The surface this binder covers is an exposed β-strand and a neighbouring helix and loop on an ACT domain-containing protein from Motiliproteus. The binder is a 94-residue minibinder. All structures and binding effects here, however plausible, are computed rather than measured.

Target sequence: MHRQMTVVSQDRPGLLVEVTSLLAEAGIDIRDLDSQEVGGQQFLKLICSDYDRGLAVLTAVGFQVIAQETVLIRLEDRPGALAQVARQLAEESVAVRGISLIQQSEGVGLVAISSDNDRRVREIFADALIN

Starting binder: SYKDKLEEKLEELVEKLEASGEIEAELEVEEDSIELDLEVTDSSDTTRFTVIFFGVDDEDYGFEQVVALGNFTIRIEVESDDDEEEVEVTATRR

Here is the predicted structure of the unmutated complex.
């Protein structure tokens, strides 16, 4: 029922206040909030009382938002990184349904993995795990 | 099959995004996978979004992702169970 979203931004002062103020002004309650900084980027994980409205509010002002309930890992290398992740999971007999990467030019990449075995994925990539 | 539906919807997405002139889009379709690559450059920064769908023929398949990229919110929702297939791929300008 409560779907998570992750705001991805260059690290800057006041990001948390800006995001929470936008949601509050729209009358959207925040049920859960966690912030993490990796490689000059800030990942703000949140659960809104109204997922669709929360997503609309944040994207309307230009935030990058990843809306998913899957395993999130950070990735520092770029060429072939997504294929390498997919290959490793296949070697561990994890059925990957979808895998995505968002990458800004100077930041770490955020990889989202949808699979049949989230627990195993979290074990395999424990050192890179964001959620 | 929902792979055919997903491919068709992704092709429509690519056409819309490229017509906007704001997002570069590329779609690669393989036998067992589909890859979508999106790129937007804003001033001095480039954001890339790549998604690869695997096992799109499976009996029970589900994938949902929503991403904000440039001036668009992109929603991908694929569900297949029993006798129903739902594929939604949209780009909405904010």
């Amino acid at each position: 029922m409560h779907r998570q979203m992750t705001v991805v931004s260059q690290d800057r002062p006041g990001l948390l206040v800006e995001v929470t103020s936008l949601l509050a002004e729209a009358g959207i309650d925040i049920r859960d909030l966690d912030s993490q900084e990796v490689g000059g980027q800030q990942f703000l994980k949140l659960i809104c009382s109204d997922y669709d409205r929360g997503l609309a509010v944040l994207t309307a002002v230009g935030f990058q938002v990843i809306a998913q309930e899957t395993v999130l890992i950070r990735l520092e290398d770029r060429p072939g990184a997504l294929a390498q992740v997919a290959r490793q999971l296949a070697e561990e007999s994890v059925a990957v349904r979808g895998i995505s990467l968002i990458q800004q030019s100077e930041g770490v990449g955020l990889v989202a993995i949808s699979s049949d075995n989230d627990r195993r994925v979290r074990e395999i990539f424990a050192d890179a795990l964001i959620n | 099959s929902y792979k055919d539906k997903l491919e068709e919807k992704l092709e429509e997405l690519v056409e819309k995004l490229e017509a906007s002139g704001e997002i570069e889009a590329e779609l690669e379709v393989e036998e067992d996978s589909i890859e979508l690559d999106l790129e937007v450059t804003d001033s001095s920064d480039t954001t890339r979004f790549t998604v690869i769908f695997f096992g799109v023929d499976d009996e029970d398949y589900g994938f949902e992702q929503v991403v904000a990229l440039g001036n668009f919110t992109i929603r991908i929702e694929v569900e297949s169970d029993d006798d129903e297939e739902e594929v939604e791929v949209t780009a909405t300008r904010r």

At the start, the binder's third strand pairs with the target strand through backbone hydrogen bonds to Arg97, Ile99, Leu101 and Gln103. Binder Phe49 rests on target Ser100 and Ile102, while binder Ile52 and Phe54 cover a hydrophobic patch made of target Leu82, Ala86, Val96 and Ile99. The binder's fourth strand reaches across to the target helix at Leu55 and Thr59. Each candidate is built on the working design, meaning the best so far, and compared with it.

S44D+G62S produces equivalent predicted binding. Binder loop position 44 has no lasting contact with either side chain, and position 62 on the fourth strand only grazes target Ser114 as serine. Both seem too peripheral here to matter much, and neither edit is kept.

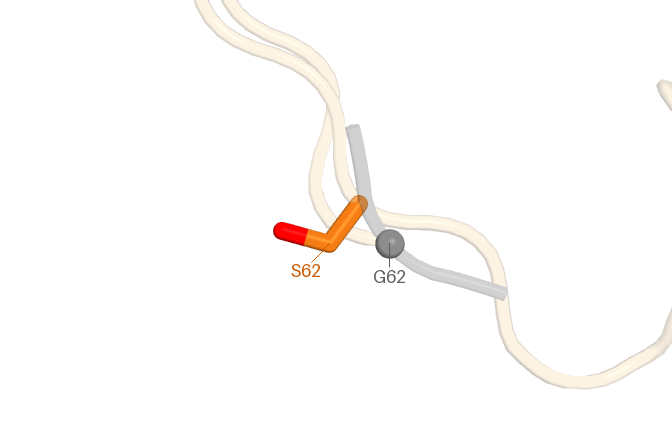
G62S, with no target residue near enough to draw; close-ups show old side chains in gray, new ones in orange and target residues in blue. Dashes in these pictures mark polar contacts in a single prediction; the text follows the consensus of the predictions, so the two can differ.

Carrying R48M+I52P, the binder is predicted to be far weaker. Both original residues made backbone hydrogen bonds to the target strand, and the candidate cannot be placed reliably. Proline lacks an amide hydrogen and fits β-strands poorly, so I suspect it breaks the pairing with target Ile99, though R48M may contribute.

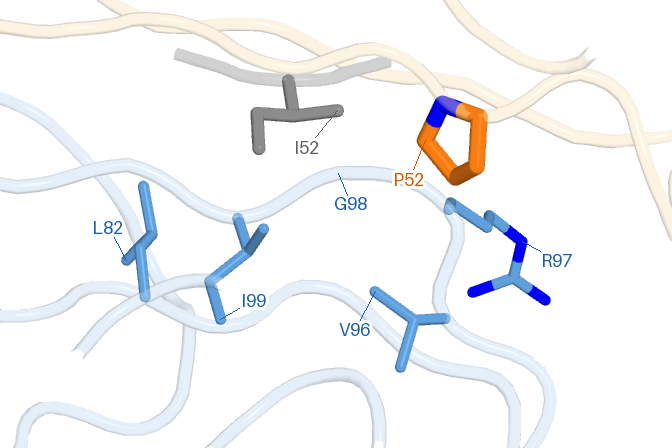
I52P laid onto the earlier pose, beside target Leu82 and Val96 through Ile99.

If I had to sum up the prediction for D45P+R94K in a word, it'd be worse. Binder Pro45 loses the aspartate's hydrogen bond to target Ser105, and neighbouring Thr46 lets go too. At the binder's C-terminus, lysine fails to reproduce arginine's hydrogen bond to the backbone of target Ala60. Either loss could be responsible.

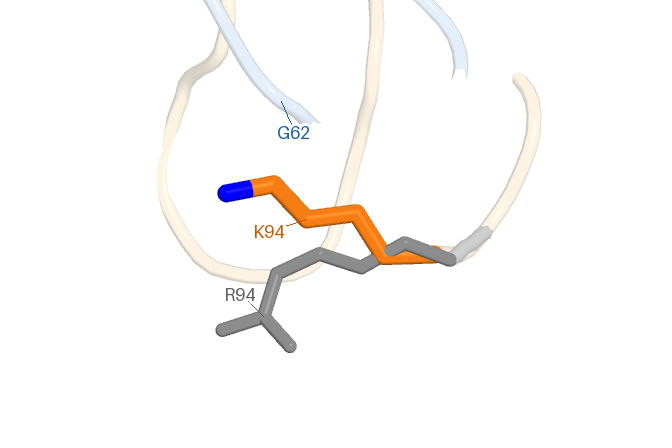
R94K near target Gly62, with the old binder laid onto the new pose.

Modelling places V66Q+V67F below the working design. Binder Gln66 still touches target Leu55 and adds a hydrogen bond to Thr59, but gives up valine's packing and backbone bond with target Ala67. The bulkier binder Phe67 loses contact with target Ile102. The new polar contact apparently cannot cover those losses.

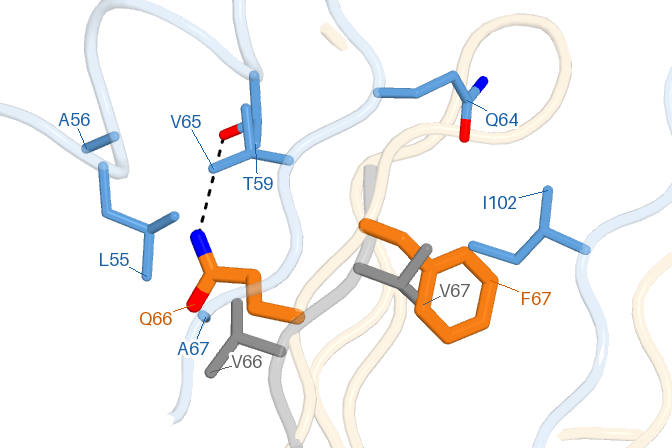
V66Q+V67F among target Leu55, Thr59, Gln64, Val65, Ala67 and Ile102.

For I52E+F54T, the computed call is unfavorable. Both positions keep their backbone pairing, and binder Thr54 adds a hydrogen bond to target Val96, but their packing against the hydrophobic patch disappears. This suggests that pairing the strands is not enough, and that the patch also wants nonpolar cover.

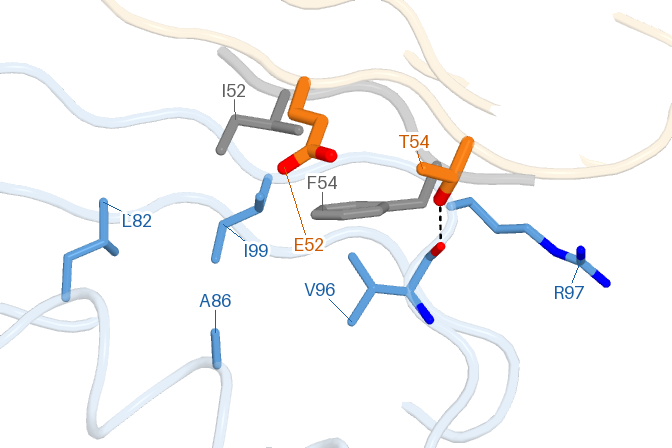
I52E+F54T facing target Leu82, Ala86, Val96, Arg97 and Ile99.

V51F+G62Q leaves predicted binding about the same, so the working design stays. Binder Phe51 lies against target Ser100 as valine did, and binder Gln62 only brushes target Arg3 and Ser114. The larger side chains find no substantial new partner, while binder Phe54 slips off target Ala86.

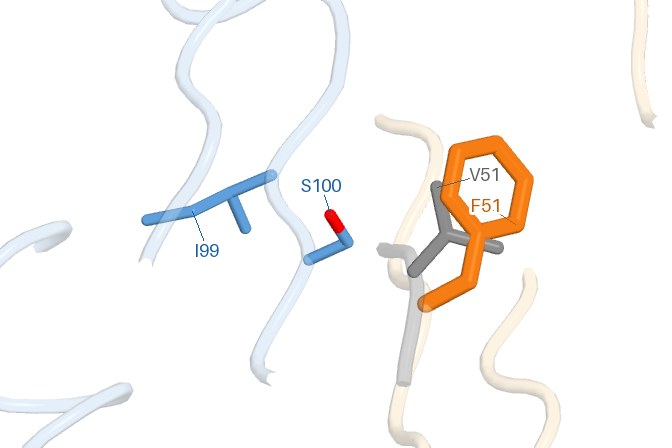
V51F beside target Ile99 and Ser100.

With R48K+F49M, the binder is expected to be weaker. Binder Lys48 avoids arginine's close approach to the like-charged target Arg78 and engages Gln103 more fully. However, binder Met49 loses the ring's packing on target Ser100 and Ile102, and the preceding loop releases target Ser105. Those losses plausibly outweigh the electrostatic relief.

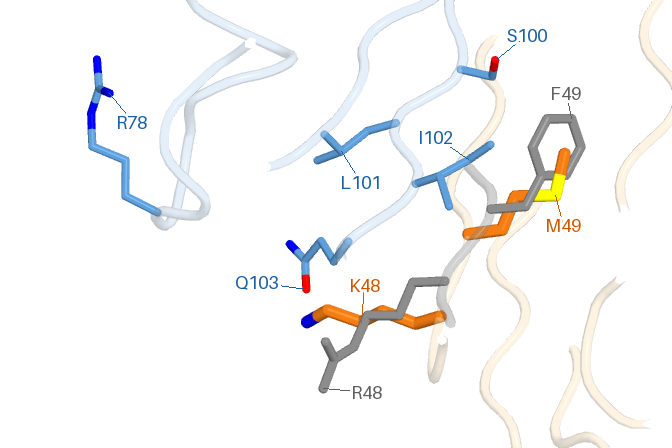
R48K+F49M with target Arg78 and Ser100 through Gln103.

In a word, the prediction for F49R+A68G is neutral. Binder Arg49 trades aromatic packing for a salt bridge with target Asp77, and binder Gly68 loses alanine's contact with target Thr59. Backbone bonds to target Gln103 and Ser105 go, while binder Val51 pairs with target Leu101. Gains and losses seem to cancel, and the edits are dropped.

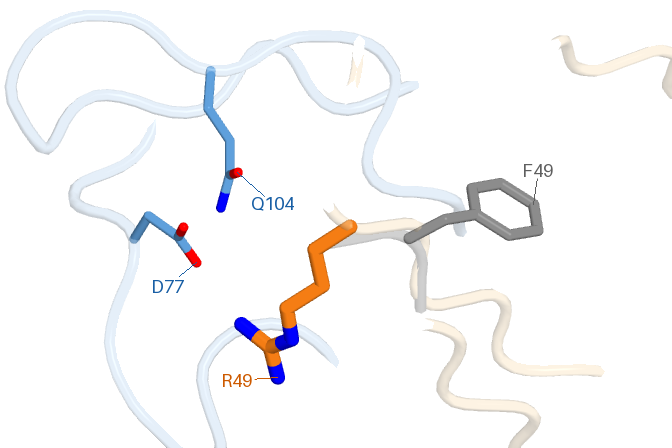
F49R near target Asp77 and Gln104, with the old binder laid onto the new pose.

F53Y+T73Q lands far below the working design in the modelling, with no dependable bound arrangement. Binder Phe53 had only skimmed target Arg97 and Gly98, and binder Thr73, on the fifth strand, had hardly reached target Thr59. Such light contacts don't explain so large a drop.

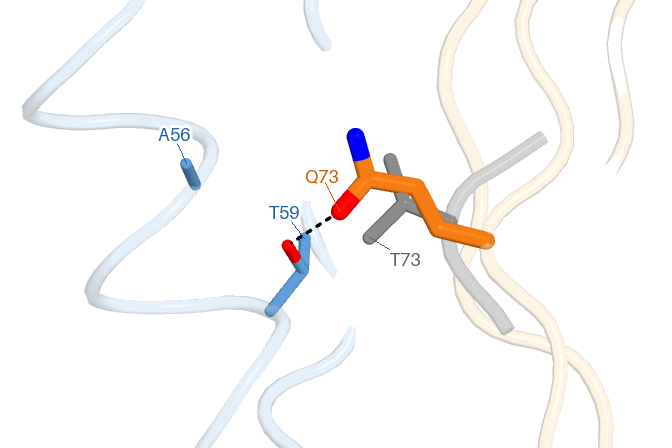
T73Q near target Ala56 and Thr59.

The predicted effect of T47S+V66A is neutral, and it is not carried forward. Binder Ser47 loses threonine's contact with target Gln104, while binder Ala66 holds target Leu55 but releases Ala67. New contacts elsewhere, including a salt bridge from binder Arg75 to target Asp52, may compensate.

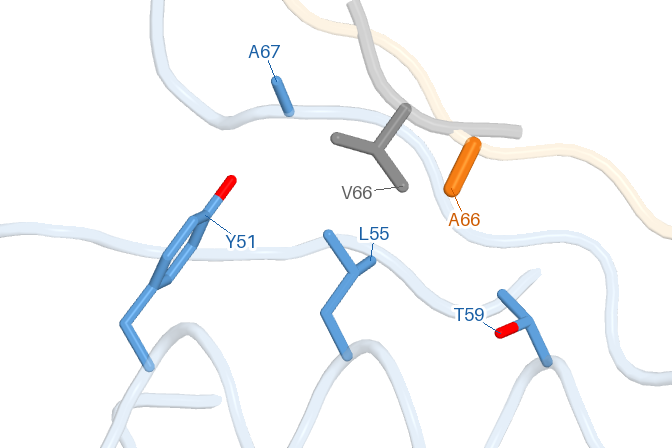
V66A among target Tyr51, Leu55, Thr59 and Ala67.

F49Y+V51T produces tighter predicted binding and becomes the working design. The binder shifts, taking Tyr49 away from target Ser100 and Ile102 to lie against Asp77, Leu101 and Gln104, with hydrogen bonds to Asp77 and Gln104. Binder position 51 moves from target Ser100 to Leu82 and pairs with Leu101, and binder Phe53 pairs with target Ile99. Bonds to target Gln103 and Ser105 are lost. Both edits introduce a hydroxyl while largely preserving shape, which may suit this partly polar surface, but their contributions can't be separated.

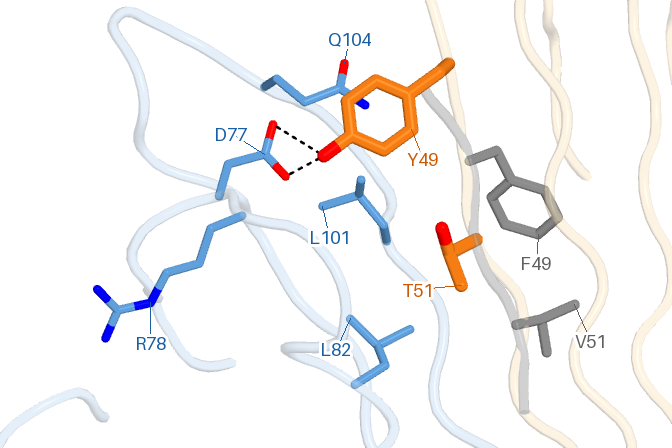
F49Y+V51T with target Asp77, Arg78, Leu82, Leu101 and Gln104, the old binder laid onto the new pose.

Carrying T50Q+I52M, the binder is modelled as weaker than this new working design. Binder Gln50 reaches target Leu82 and pairs with Leu101, and binder Met52 pairs with target Ile99, which isoleucine had only grazed. But the binder shifts again and its Tyr49 leaves target Leu101 and Gln104, apparently a poor trade in this combination.

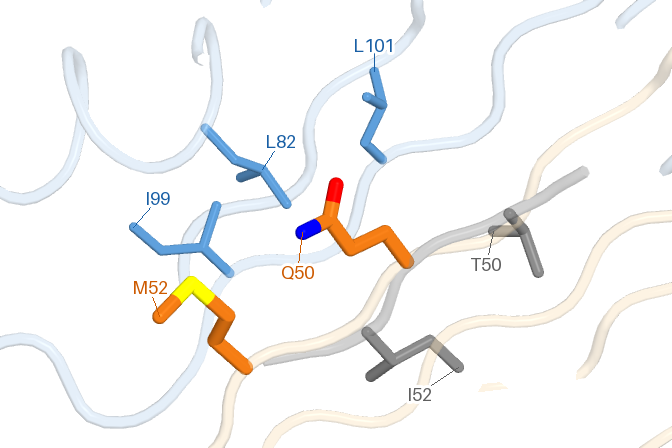
T50Q+I52M with target Leu82, Ile99 and Leu101, the old binder laid onto the new pose.

My one-word summary of the prediction for Y61R+V66L is worse. Binder Tyr61 lay against target Arg97 and hydrogen-bonded to its backbone. Arginine loses that bond and sets one positive charge beside another, a likely penalty. Binder Leu66 adds contact with target Leu55, but the pose shifts and disturbs binder Tyr49.

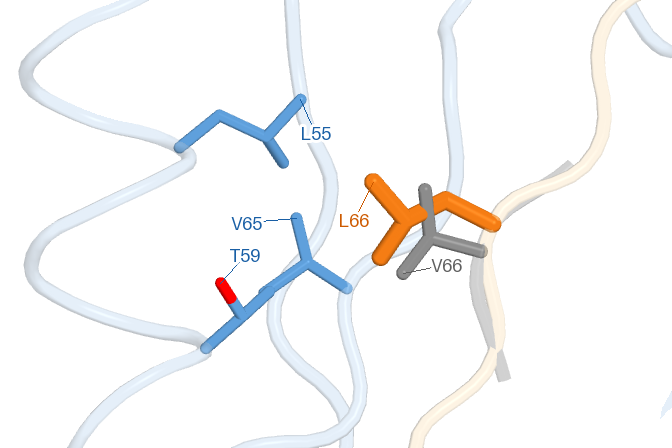
V66L against target Leu55, Thr59 and Val65.

Computed binding puts Q65D+A68L below the working design. The shorter binder Asp65 keeps a hydrogen bond to target Ser100 but no longer packs there. Binder Leu68 spreads over target Thr59, Gly62 and Phe63, yet loses the backbone bond to Gln64. Binder Tyr49 also loses contacts, so the added bulk may come at the expense of fit.

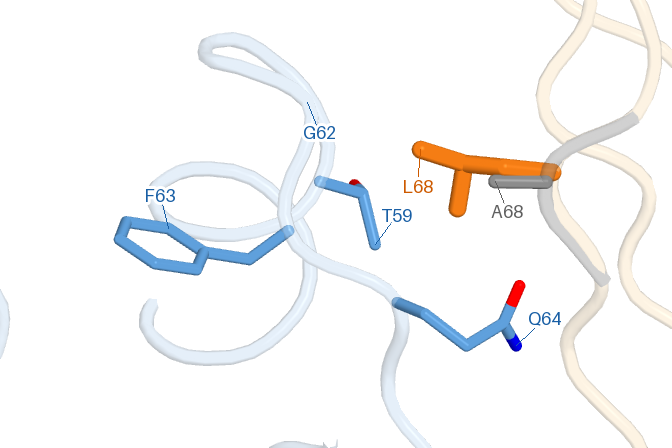
A68L beside target Thr59, Gly62, Phe63 and Gln64.

On I52L+E64S, the modelled verdict is unfavorable. In a shifted pose, binder Leu52 gains contact with target Leu82 and pairs with Ile99. Binder Ser64, however, cannot replace glutamate's salt bridge to target Arg3. That is a plausible cost, although the rearrangement around binder Tyr49 could matter too.

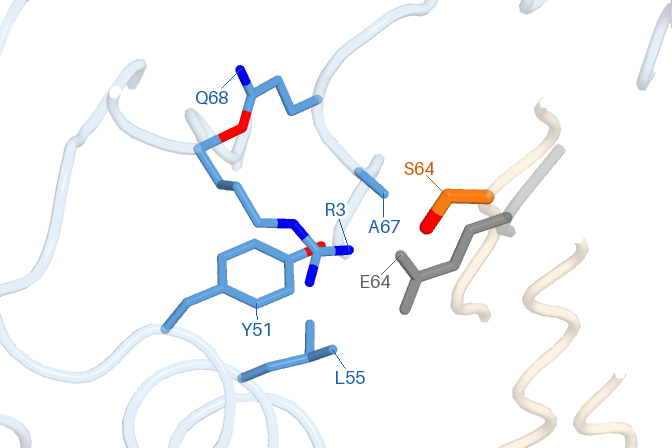
E64S near target Arg3, Tyr51, Leu55, Ala67 and Gln68.

T47S+T50Q gives tighter predicted binding, and both edits join the working design. Binder position 47 remains at the fringe, near target Gln104. Where binder Thr50 hydrogen-bonded to the backbone of target Leu101, Gln50 pairs with it backbone to backbone and leans on target Leu82, perhaps through its methylene groups. The pose shifts, restoring binder Arg48's bond to target Gln103 and setting binder Tyr49 on target Ser100 and Ile102. T50Q made similar contacts alongside I52M and fared worse, so the partner edit seems to matter.

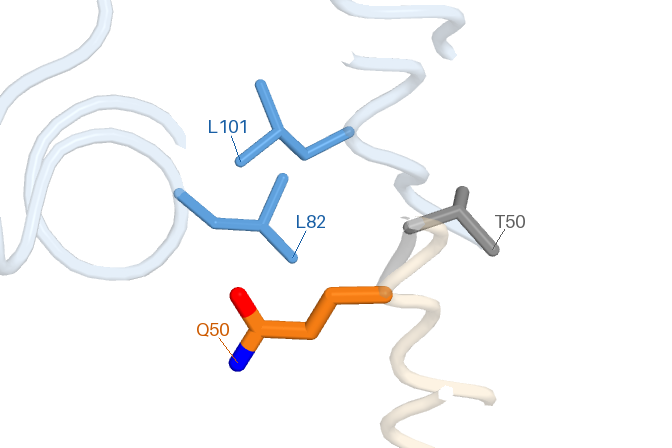
T50Q with target Leu82 and Leu101, the old binder laid onto the new pose.

With T46S+Y49F, the binder is predicted to be weaker than the updated working design. Binder Phe49 covers target Ser100 and Ile102 just as tyrosine did, and binder Ser46 gains contact with target Glu106. It is tempting to blame the missing hydroxyl, but the contacts don't account for the result.

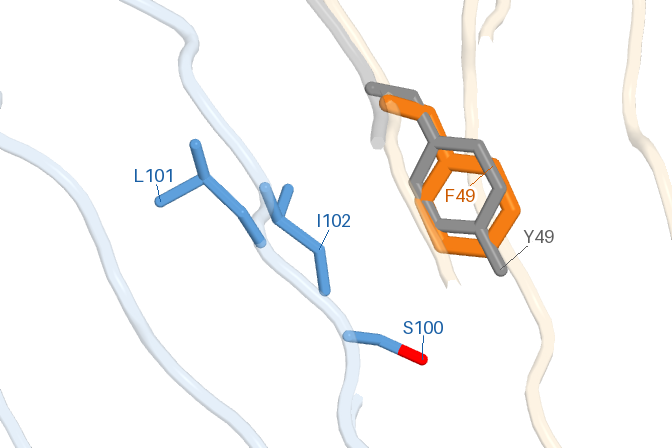
Y49F over target Ser100, Leu101 and Ile102.

One word for the computed effect of S47T+F53L: worse. Both binder positions touch the target strand only lightly, before and after. Farther away, binder Val66 loses its hold on target Thr59 and Gln64 while binder Glu64 gains target Gln68, so any explanation is probably indirect.

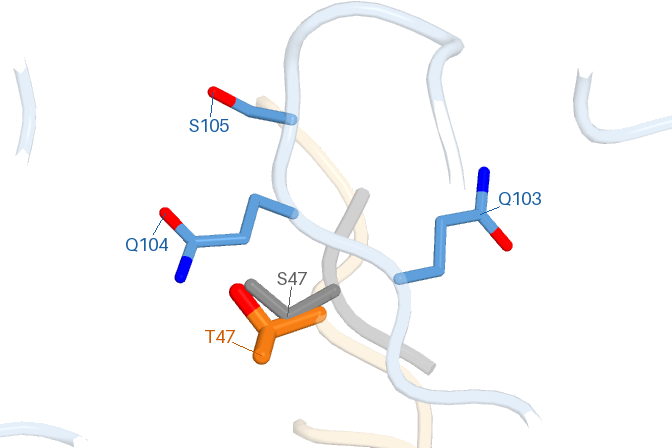
S47T near target Gln103, Gln104 and Ser105.

The prediction ranks Y49I+Y61E below the working design. Binder Ile49 keeps target Ile102 but loses Ser100. Binder Glu61 forms a salt bridge with target Arg97 in place of tyrosine's bond to its backbone, and binder Gln50 comes off target Leu82. Complementary charge apparently doesn't make up for removing both rings.

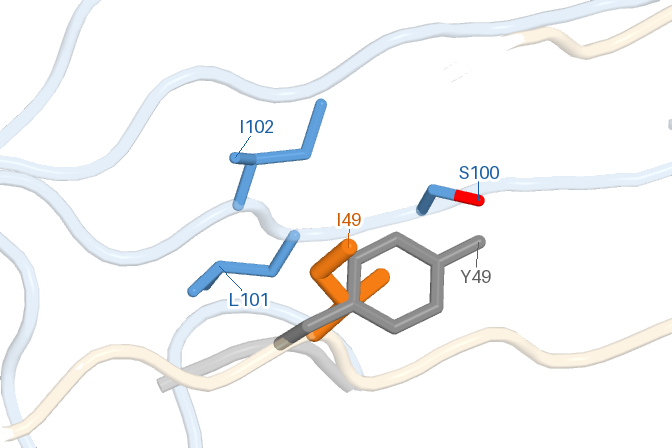
Y49I beside target Ser100, Leu101 and Ile102.

The best design overall carries T47S+F49Y+T50Q+V51T. It is predicted to bind far better than the starting design, and its modelled interface is a confident one.

Final binder: SYKDKLEEKLEELVEKLEASGEIEAELEVEEDSIELDLEVTDSSDTSRYQTIFFGVDDEDYGFEQVVALGNFTIRIEVESDDDEEEVEVTATRR

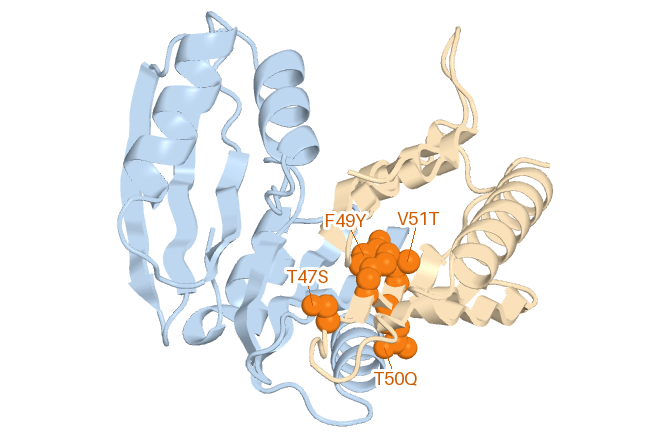
The final complex, with the target pale blue, the binder pale orange and the side chains of T47S+F49Y+T50Q+V51T as orange spheres.

What the predictions favor against this target is, first, an intact pairing strand, with binder positions 48, 50, 52 and 54 bonded to the backbone of target Gln103, Leu101, Ile99 and Arg97. Hydrophobic side chains at binder 52 and 54, helped by Gln50, cover target Leu82, Val96 and Ile99. On the strand's other face, the favored combination is tyrosine at 49, over target Ser100 and Ile102, with threonine at 51, hydrogen-bonding to Ser100.

Beyond that strand, the predictions favor keeping binder Tyr61 against target Arg97, binder Gln65 at target Ser100, glutamate at binder 64, and compact residues at binder 66 and 68 beside the target helix and loop. Binder Phe53 also looks worth keeping despite its light contacts, since both candidates that replaced it fell back.

They argue against proline in the pairing strand, polar replacements at 52 and 54, a positive charge beside target Arg97, and methionine or isoleucine at 49. Every edit came with a partner, so treat these single-position preferences as inferences. Check the whole interface after each change too, because a new local contact often came with a loss elsewhere.